# Designing a minibinder against a DUF4157 domain

The target is a DUF4157 domain-containing protein from Cyanobacteriota.

Target sequence: MPLVRSLRQAGYTVLFAKPPVQGAYGATNARKKMVWLAPITVELGIARQALIHEAVHAAQGCPKGKLTTIGWSYGLLPVVEREMKGVLYRNYPHAKHDVEREAFMMQGHPKAFELIAAALKQRCR

Starting binder: NKINVKDGESPMLLSEVLAMVFDSVTDSLKNPDDAALRRRMKGVIKLLRENPTEEGRAFRERLAAAFERYGTTEEARKLLAELRAV

Modelled complex:
Amino acid sequence: MPLVRSLRQAGYTVLFAKPPVQGAYGATNARKKMVWLAPITVELGIARQALIHEAVHAAQGCPKGKLTTIGWSYGLLPVVEREMKGVLYRNYPHAKHDVEREAFMMQGHPKAFELIAAALKQRCR
Amino acid sequence: NKINVKDGESPMLLSEVLAMVFDSVTDSLKNPDDAALRRRMKGVIKLLRENPTEEGRAFRERLAAAFERYGTTEEARKLLAELRAV
């Protein structure tokens, strides 16, 4: 899968295994340059979306291991925006909402692979 | 319960997974592929059994409604019964 190759070229180890964080089904650790994707995501039929989500965080964590926004601008339909805000509000402190919004936005973006690969190449040198 | 996210870490939690799963399953109901639906629902049942929480129960109800609305095959009806038994 080309996104996995882009992550590895950016210095990430990609593991198809349960993340070490309890209750997580995918994870990025930008300081350790690690991405996990739990095998159940393949069974559930969501592996592509989950990988996109984690790859955005991988790019956001370059170069220094702190997640910072990439700065993409992409309009979402109001109903999609409302659902996303609900997920963010339930799960993340307010300070992390911008970085998480970018990840959710890219899950449905038609050029997600290209944009993430470019961000990885530009930021993870 | 919110998880403290350390800087540089980004765990993907149940609510995010459930949102993705809902879209995946409803696509399989609207564009019937019974083999794919069965595979996905085996994962869903496993996921719900691992998460016997209010969030998991609410998702089960939401997904059951999608089966009632969009499900047209005998396999979908059987899987709805299995979902409700969780």
């Amino acid at each position: 899968m080309p996104l996995v190759r882009s992550l590895r070229q950016a210095g990430y180890t990609v593991l198809f295994a349960k993340p070490p964080v309890q209750g997580a089904y995918g994870a990025t650790n930008a300081r350790k340059k690690m991405v996990w994707l739990a095998p159940i995501t393949v069974e559930l039929g969501i592996a592509r979306q989950a990988l996109i989500h984690e790859a955005v965080h991988a790019a956001q964590g370059c170069p220094k291991g702190k997640l910072t926004t990439i700065g993409w601008s992409y309009g979402l339909l109001p109903v999609v925006e409302r659902e996303m805000k609900g997920v963010l509000y339930r799960n993340y402190p307010h300070a992390k909402h911008d970085v998480e919004r970018e990840a959710f936005m890219m899950q449905g973006h038609p050029k997600a692979f290209e944009l993430i690969a470019a961000a990885l190449k530009q930021r993870c040198r | 319960n919110k998880i403290n996210v350390k800087d540089g870490e980004s765990p993907m939690l149940l609510s995010e997974v459930l949102a993705m799963v809902f879209d995946s399953v409803t696509d399989s109901l609207k564009n019937p592929d019974d083999a794919a639906l069965r595979r996905r629902m085996k994962g869903v049942i496993k996921l719900l059994r691992e998460n016997p929480t209010e969030e998991g129960r609410a998702f089960r109800e939401r997904l059951a409604a999608a089966f009632e609305r969009y499900g047209t095959t005998e396999e979908a009806r059987k899987l709805l019964a299995e979902l409700r038994a969780v």

Every structure here is computed, as is every verdict on whether a change helps binding, harms it or leaves it alone.

## The binder's strand and neighboring helices

What happens when binder valine 5 goes to isoleucine and methionine 12 to tyrosine? Val5 grazes target Lys96. Met12 pairs its backbone with target Tyr25 and Gly26 and rests against Ala50, His53 and Glu54.

Result: Predicted binding is far weaker. Ile5 reaches target Tyr92, and Tyr12 keeps the backbone pairing, but its rigid ring may be too bulky here.

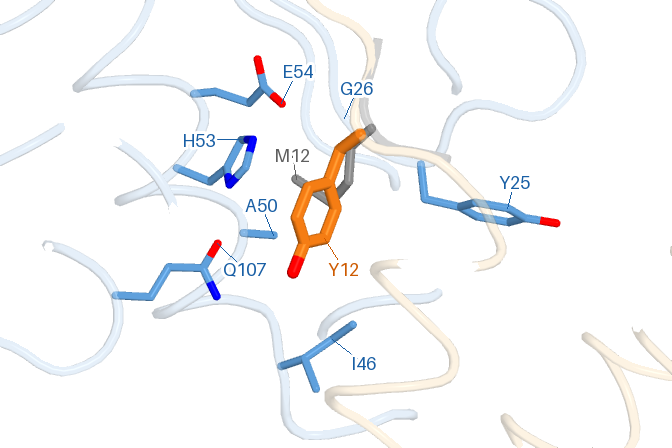
Methionine 12 to tyrosine near target Gly26, Ala50, His53 and Glu54, with the old side chain gray, the new one orange and the target blue. The close-ups each come from a single predicted structure, whose polar contacts are dashed; the text follows the consensus of the predictions, so the two can differ.

What about proline 11 to valine with alanine 19 to leucine? Pro11 lies against target Val21, while Ala19 hardly reaches target Glu83.

Result: The mutant is predicted to bind better and becomes the parent sequence. Val11 adds target Ala24, and Leu19 meets target Glu83 and Phe104. Valine suits a strand and leucine buries more surface, so either could help.

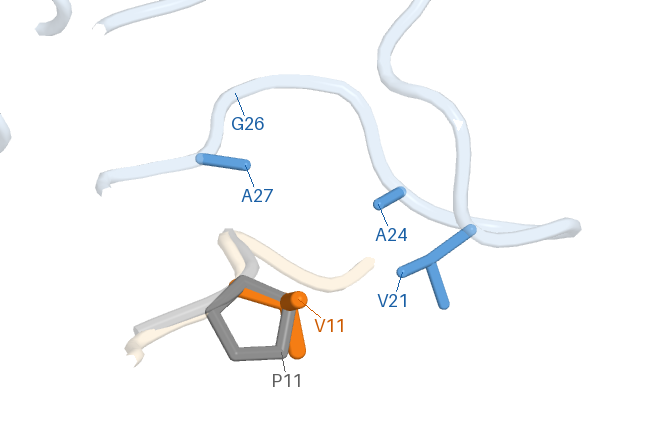
Proline 11 to valine beside target Val21 and Ala24.

How do leucine 13 to isoleucine and glycine 43 to alanine fare? Leu13 touches target Asn91, and Gly43 skims target Ile40, Glu43 and Leu44.

Result: The calculation favors the pair, and both are kept. Ile13 stays on Asn91, Ala43 settles against Glu43 and Leu44, and binder Lys2 gains a hydrogen bond to target Tyr89. Alanine may also steady its helix.

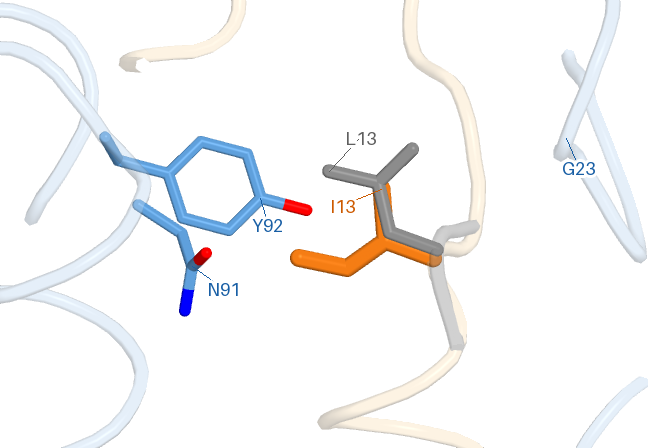
Leucine 13 to isoleucine near target Asn91 and Tyr92.

Suppose glycine 8 goes to arginine, glutamate 16 to isoleucine, valine 17 to isoleucine and asparagine 51 to aspartate? Gly8 bonds to the target's Ala30 backbone, Glu16 contacts target Tyr92 and Phe104, and Val17 and Asn51 meet target Tyr25.

Result: The mutant ranks far worse. No reliable bound structure emerges, so contacts cannot identify the cause.

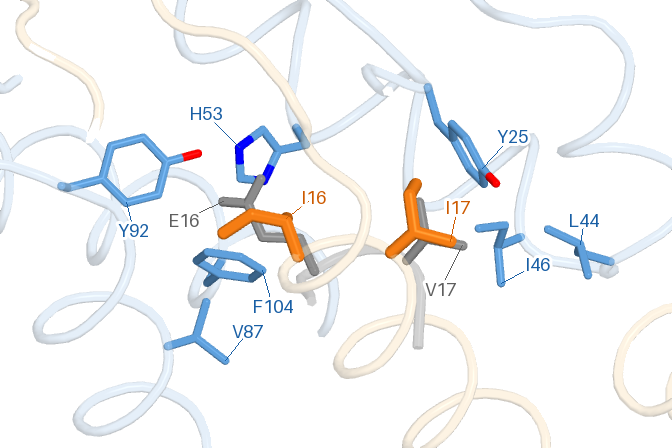
Glutamate 16 to isoleucine and valine 17 to isoleucine, with target Tyr25, Ile46, Tyr92 and Phe104.

What follows from aspartate 7 to glutamate and lysine 46 to arginine? Asp7 touches target Arg31 and Lys66, while Lys46 has no lasting partner.

Result: Predicted binding is about the same, and the parent stays. Glu7 forms a salt bridge with Lys66, and Arg46 with target Glu43. Such pairs may gain little in competition with water.

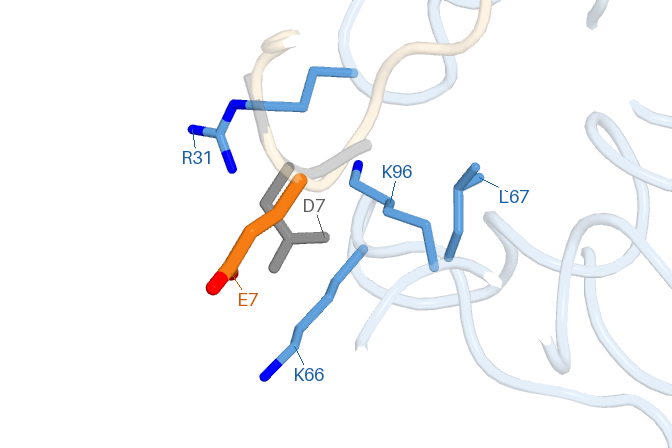
Aspartate 7 to glutamate near target Arg31, Lys66 and Leu67.

How does the complex take methionine 12 to glutamate and leucine 14 to histidine? Both old residues lean on target Tyr25, and Met12 also on Glu54.

Result: The pair is predicted to destabilize it greatly. Both new residues only brush the target, and position 12 loses its backbone pairing. Burying a negative charge near Glu54 is probably costly.

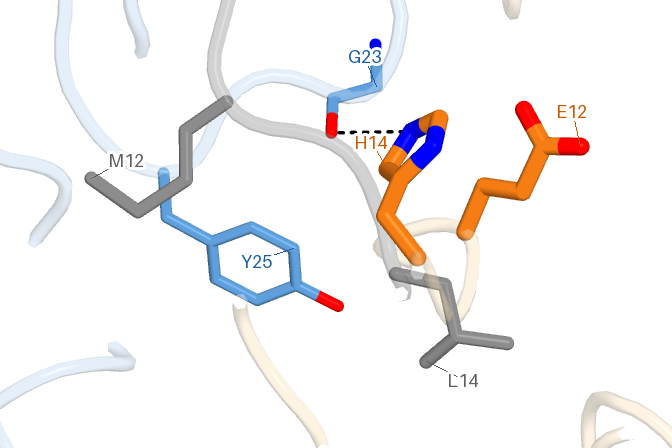
Methionine 12 to glutamate and leucine 14 to histidine near target Gly23 and Tyr25, with the old binder laid onto the new pose.

## The loops and helix contacts

What of glycine 8 to alanine, valine 21 to leucine, leucine 47 to methionine and arginine 62 to proline? Gly8 bonds to target Ala30, Val21 and Leu47 both touch target Leu44, and Arg62 pairs with target Glu83.

Result: The calculation strongly disfavors this mutant. Met47 keeps its contacts, but Ala8 loses the Ala30 bond, Leu21 leaves Leu44 and Pro62 gives up the salt bridge. The loop may need glycine's flexibility, and proline may disrupt its helix.

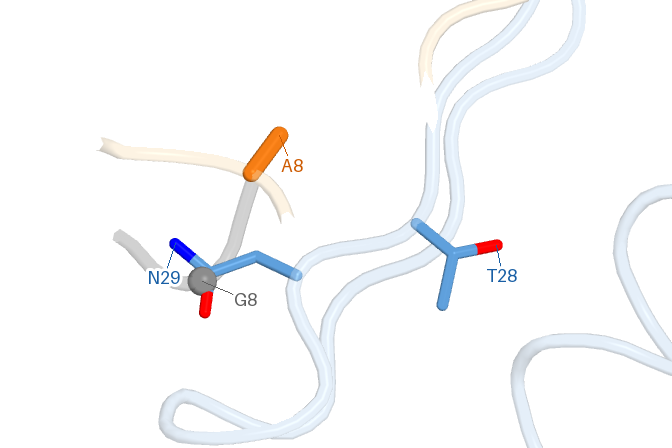
Glycine 8 to alanine near target Thr28 and Asn29, with the old binder laid onto the new pose.

What if arginine 40 goes to isoleucine and arginine 62 to phenylalanine? Arg40 rests on target Leu44 and Gly45, and Arg62 supplies the Glu83 salt bridge.

Result: The ranking hardly moves, so neither is kept. Ile40 keeps the same partners, and Phe62 lies against target Val79 and Glu83. Nonpolar contact apparently substitutes for charge.

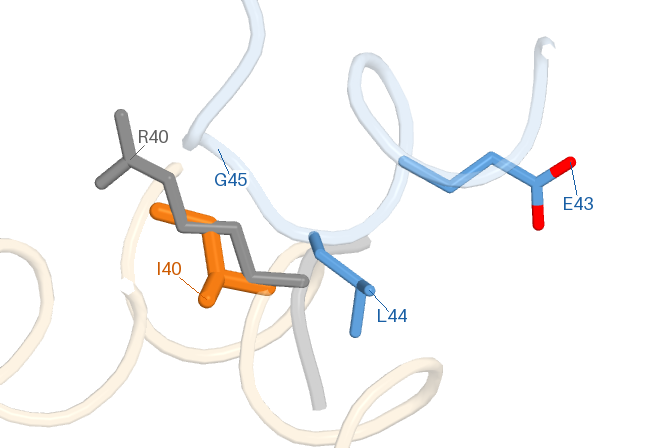
Arginine 40 to isoleucine beside target Leu44 and Gly45.

What comes of glutamate 16 to lysine with valine 17 to isoleucine? Glu16 hydrogen-bonds to target Tyr92 but sits near the like charge of target Glu100. Val17 touches target Tyr25 and Ile46.

Result: Predicted binding is essentially unchanged, and the parent remains. Ile17 keeps both partners, and Lys16 forms a salt bridge with Glu100. The cost of stripping water from lysine may cancel that attraction.

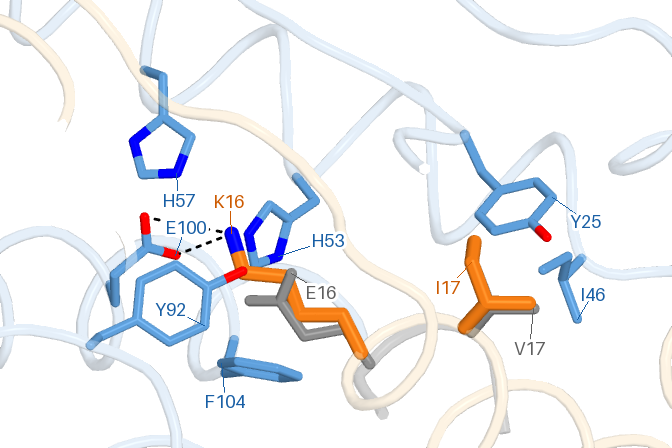
Glutamate 16 to lysine and valine 17 to isoleucine, with target Tyr25, Ile46, Tyr92 and Glu100.

And isoleucine 3 to threonine, serine 10 to threonine, glutamate 16 to aspartate and alanine 43 to leucine? Ile3 contacts target Asn91 and Tyr92, Ser10 target Thr28, Glu54 and His57, Glu16 target Tyr92 and Phe104, and Ala43 target Glu43 and Leu44.

Result: The mutant is predicted to bind far worse. Thr10 and Asp16 keep their contacts, but Thr3 lets go, binder Lys2 loses Tyr89 and Leu43 leaves Leu44. A loosened N-terminal loop is a plausible cause.

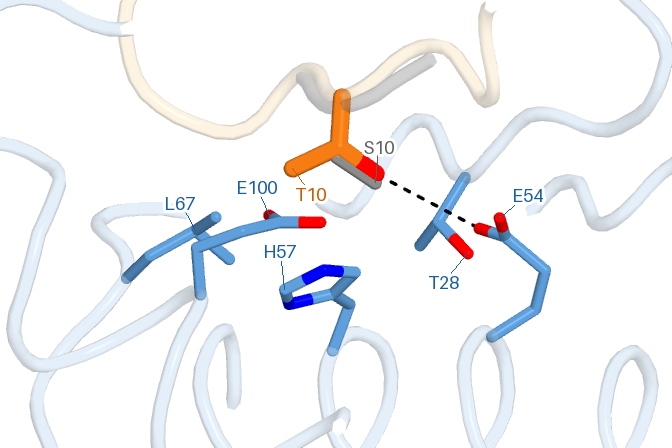
Serine 10 to threonine beside target Thr28, Glu54 and His57.

How about methionine 12 to leucine and alanine 43 to phenylalanine? Met12 sits among target Tyr25, Gly26, Ala50, His53 and Glu54, and Ala43 against target Glu43 and Leu44.

Result: The mutant ranks level with the parent, which stays. Phe43 trades Leu44 for target Ile40, and Leu12 keeps everything but Glu54. Tyr12 also lost Glu54, so size probably matters more than that contact.

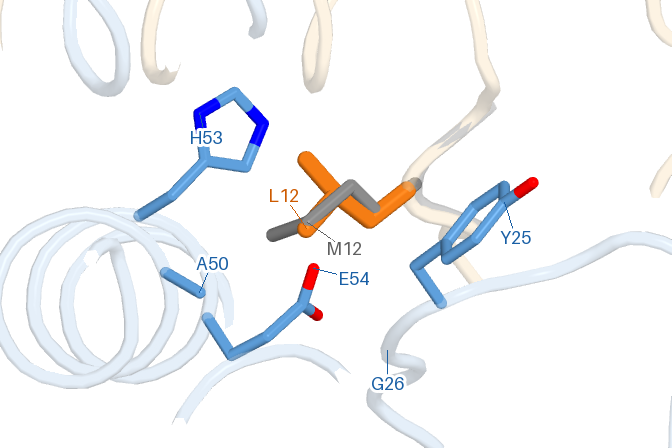
Methionine 12 to leucine among target Tyr25, Gly26, Ala50 and His53.

## The N-terminal loop, strand and first helix

Where do isoleucine 3 to leucine and arginine 39 to lysine lead? Ile3 bonds to the target's Asn91 backbone and touches Tyr92, while Arg39 grazes target Glu43.

Result: The calculation shows no real preference, and neither is kept. Lys39 remains peripheral. Leu3 loses Asn91 but holds Tyr92, which suggests that nonpolar contact suffices.

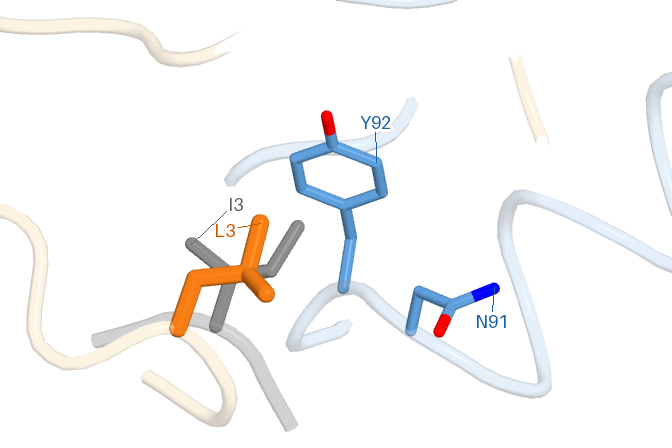
Isoleucine 3 to leucine near target Asn91 and Tyr92.

What about aspartate 7 to glutamate, glutamate 16 to leucine, valine 21 to alanine and proline 32 to lysine? Asp7 touches target Arg31 and Lys66, Glu16 lies near target Glu100, Val21 meets target Leu44 and Ile46, and Pro32 has no steady partner.

Result: Predicted binding is stronger, and all four enter the parent sequence. Leu16 nestles against target Val87, Tyr92 and Phe104, and Glu7 makes backbone bonds to target Leu67 and Lys96. Ala21 retreats, and Lys32 stays free. Replacing a repelled charge with a nonpolar group plausibly helps, though Leu16 is not tested alone.

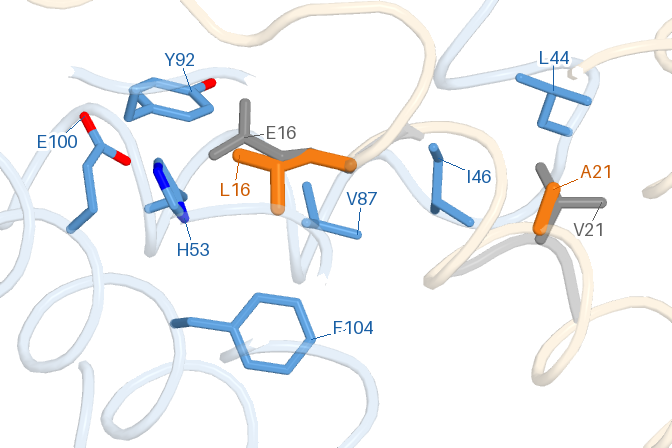
Glutamate 16 to leucine and valine 21 to alanine, with target Leu44, Ile46, Val87, Tyr92 and Phe104.

Suppose isoleucine 3 goes to valine, methionine 12 to proline, serine 15 to alanine and aspartate 23 to proline? Ile3 and Ser15 bond to target Asn91, Met12 pairs with target Tyr25 and Gly26, and Asp23 has no lasting contact.

Result: The mutant ranks worse. Val3 keeps its contacts, but Ala15 loses its hydrogen bond and Pro12, lacking an amide hydrogen, no longer pairs. Pro23 may also strain the helix.

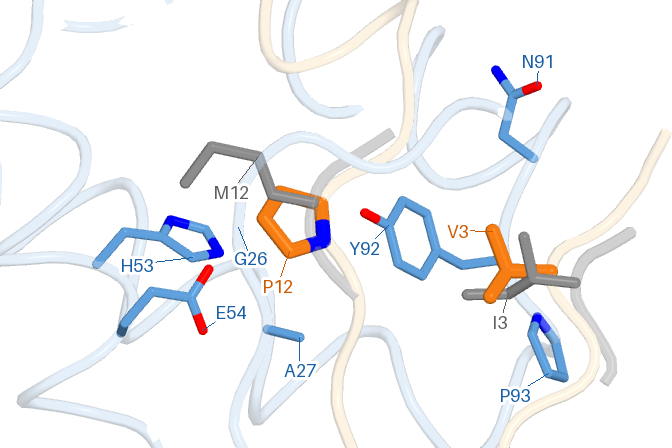
Methionine 12 to proline and isoleucine 3 to valine, with target Gly26, Glu54, Asn91 and Tyr92.

What happens with isoleucine 13 to leucine, leucine 16 to glutamate, leucine 19 to alanine and methionine 41 to alanine? Ile13 touches target Asn91 and Tyr92, both leucines cover target Val87 and Phe104, and Met41 makes no steady contact.

Result: These changes are predicted to destabilize the complex. Leu13 shifts to target Ala24, Glu16 again faces target Glu100, and neither alanine holds the target. Lost nonpolar packing is the likely reason.

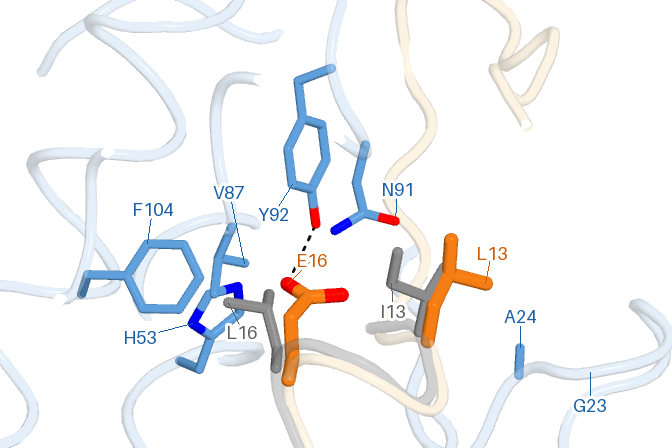
Leucine 16 to glutamate and isoleucine 13 to leucine, with target Ala24, Val87, Tyr92 and Phe104.

How do valine 11 to methionine, isoleucine 13 to threonine, methionine 20 to phenylalanine and serine 24 to phenylalanine fare? Val11 touches target Val21 and Ala24, Ile13 target Asn91 and Tyr92, and Met20 target Ile46 and Gln49. Ser24 bonds to the target backbone at Leu44 and Gly45.

Result: Predicted binding is weaker. Met11 leaves Val21, Thr13 adds a hydrogen bond to Asn91, and both rings reach Ile46. The new contacts may not repay the loss of Ser24's bonds.

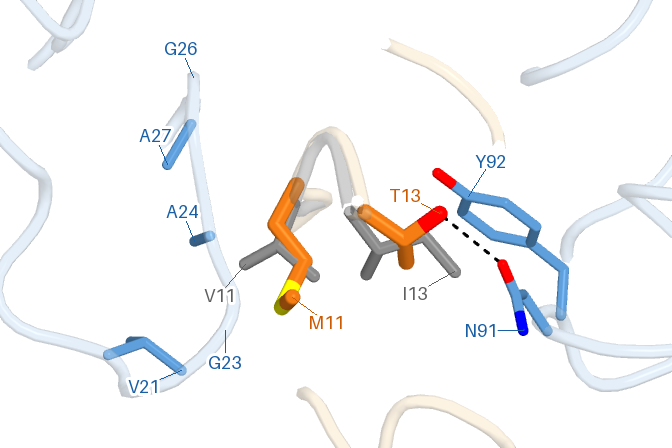
Valine 11 to methionine and isoleucine 13 to threonine, with target Val21, Ala24, Asn91 and Tyr92.

What of lysine 2 to leucine and valine 44 to arginine? Lys2 bonds to the target's Tyr89 backbone and runs along Arg90 to Pro93. Val44 skims target Leu44.

Result: The mutant is predicted to bind far worse, and the pose shifts. Leu2 keeps only Asn91 and Tyr92, while Arg44 bonds to the Leu44 backbone. Either losing the lysine anchor or fitting in arginine could displace the binder.

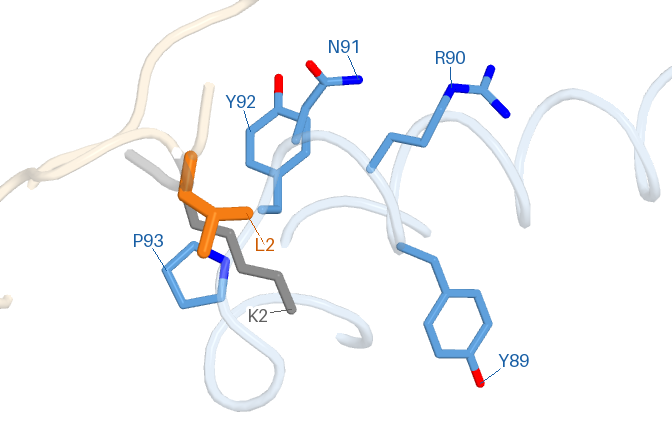
Lysine 2 to leucine beside target Tyr89 to Pro93.

## The whole interface

The best design carries Glu7, Val11, Ile13, Leu16, Leu19, Ala21, Lys32 and Ala43. It ranks far better than the start, with a confidently predicted interface.

Its sequence: NKINVKEGESVMILSLVLLMAFDSVTDSLKNKDDAALRRRMKAVIKLLRENPTEEGRAFRERLAAAFERYGTTEEARKLLAELRAV

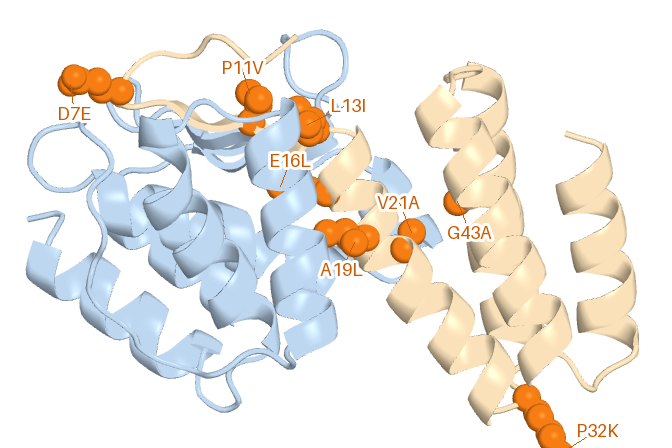
The final complex, target pale blue and binder pale orange, with side chains that differ from the start as orange spheres.

The predictions favor a binder whose Gly8, Ser10 and position 12 pair with the target backbone between Tyr25 and Ala30. Position 12 suits methionine or leucine, flanked by branched Val11 and Ile13. Leucines at 16 and 19 cover target Val87 and Phe104, Lys2 and a nonpolar residue at 3 hold the loop around target Tyr92, and small Ser24 and Ala43 fit beside target Leu44.

The calculations disfavor mutants with tyrosine, glutamate or proline at 12, or without Gly8, Lys2 or Ser24, and added salt bridges alone bring no clear predicted gain. Because the changes come in groups, each single-residue preference remains an inference.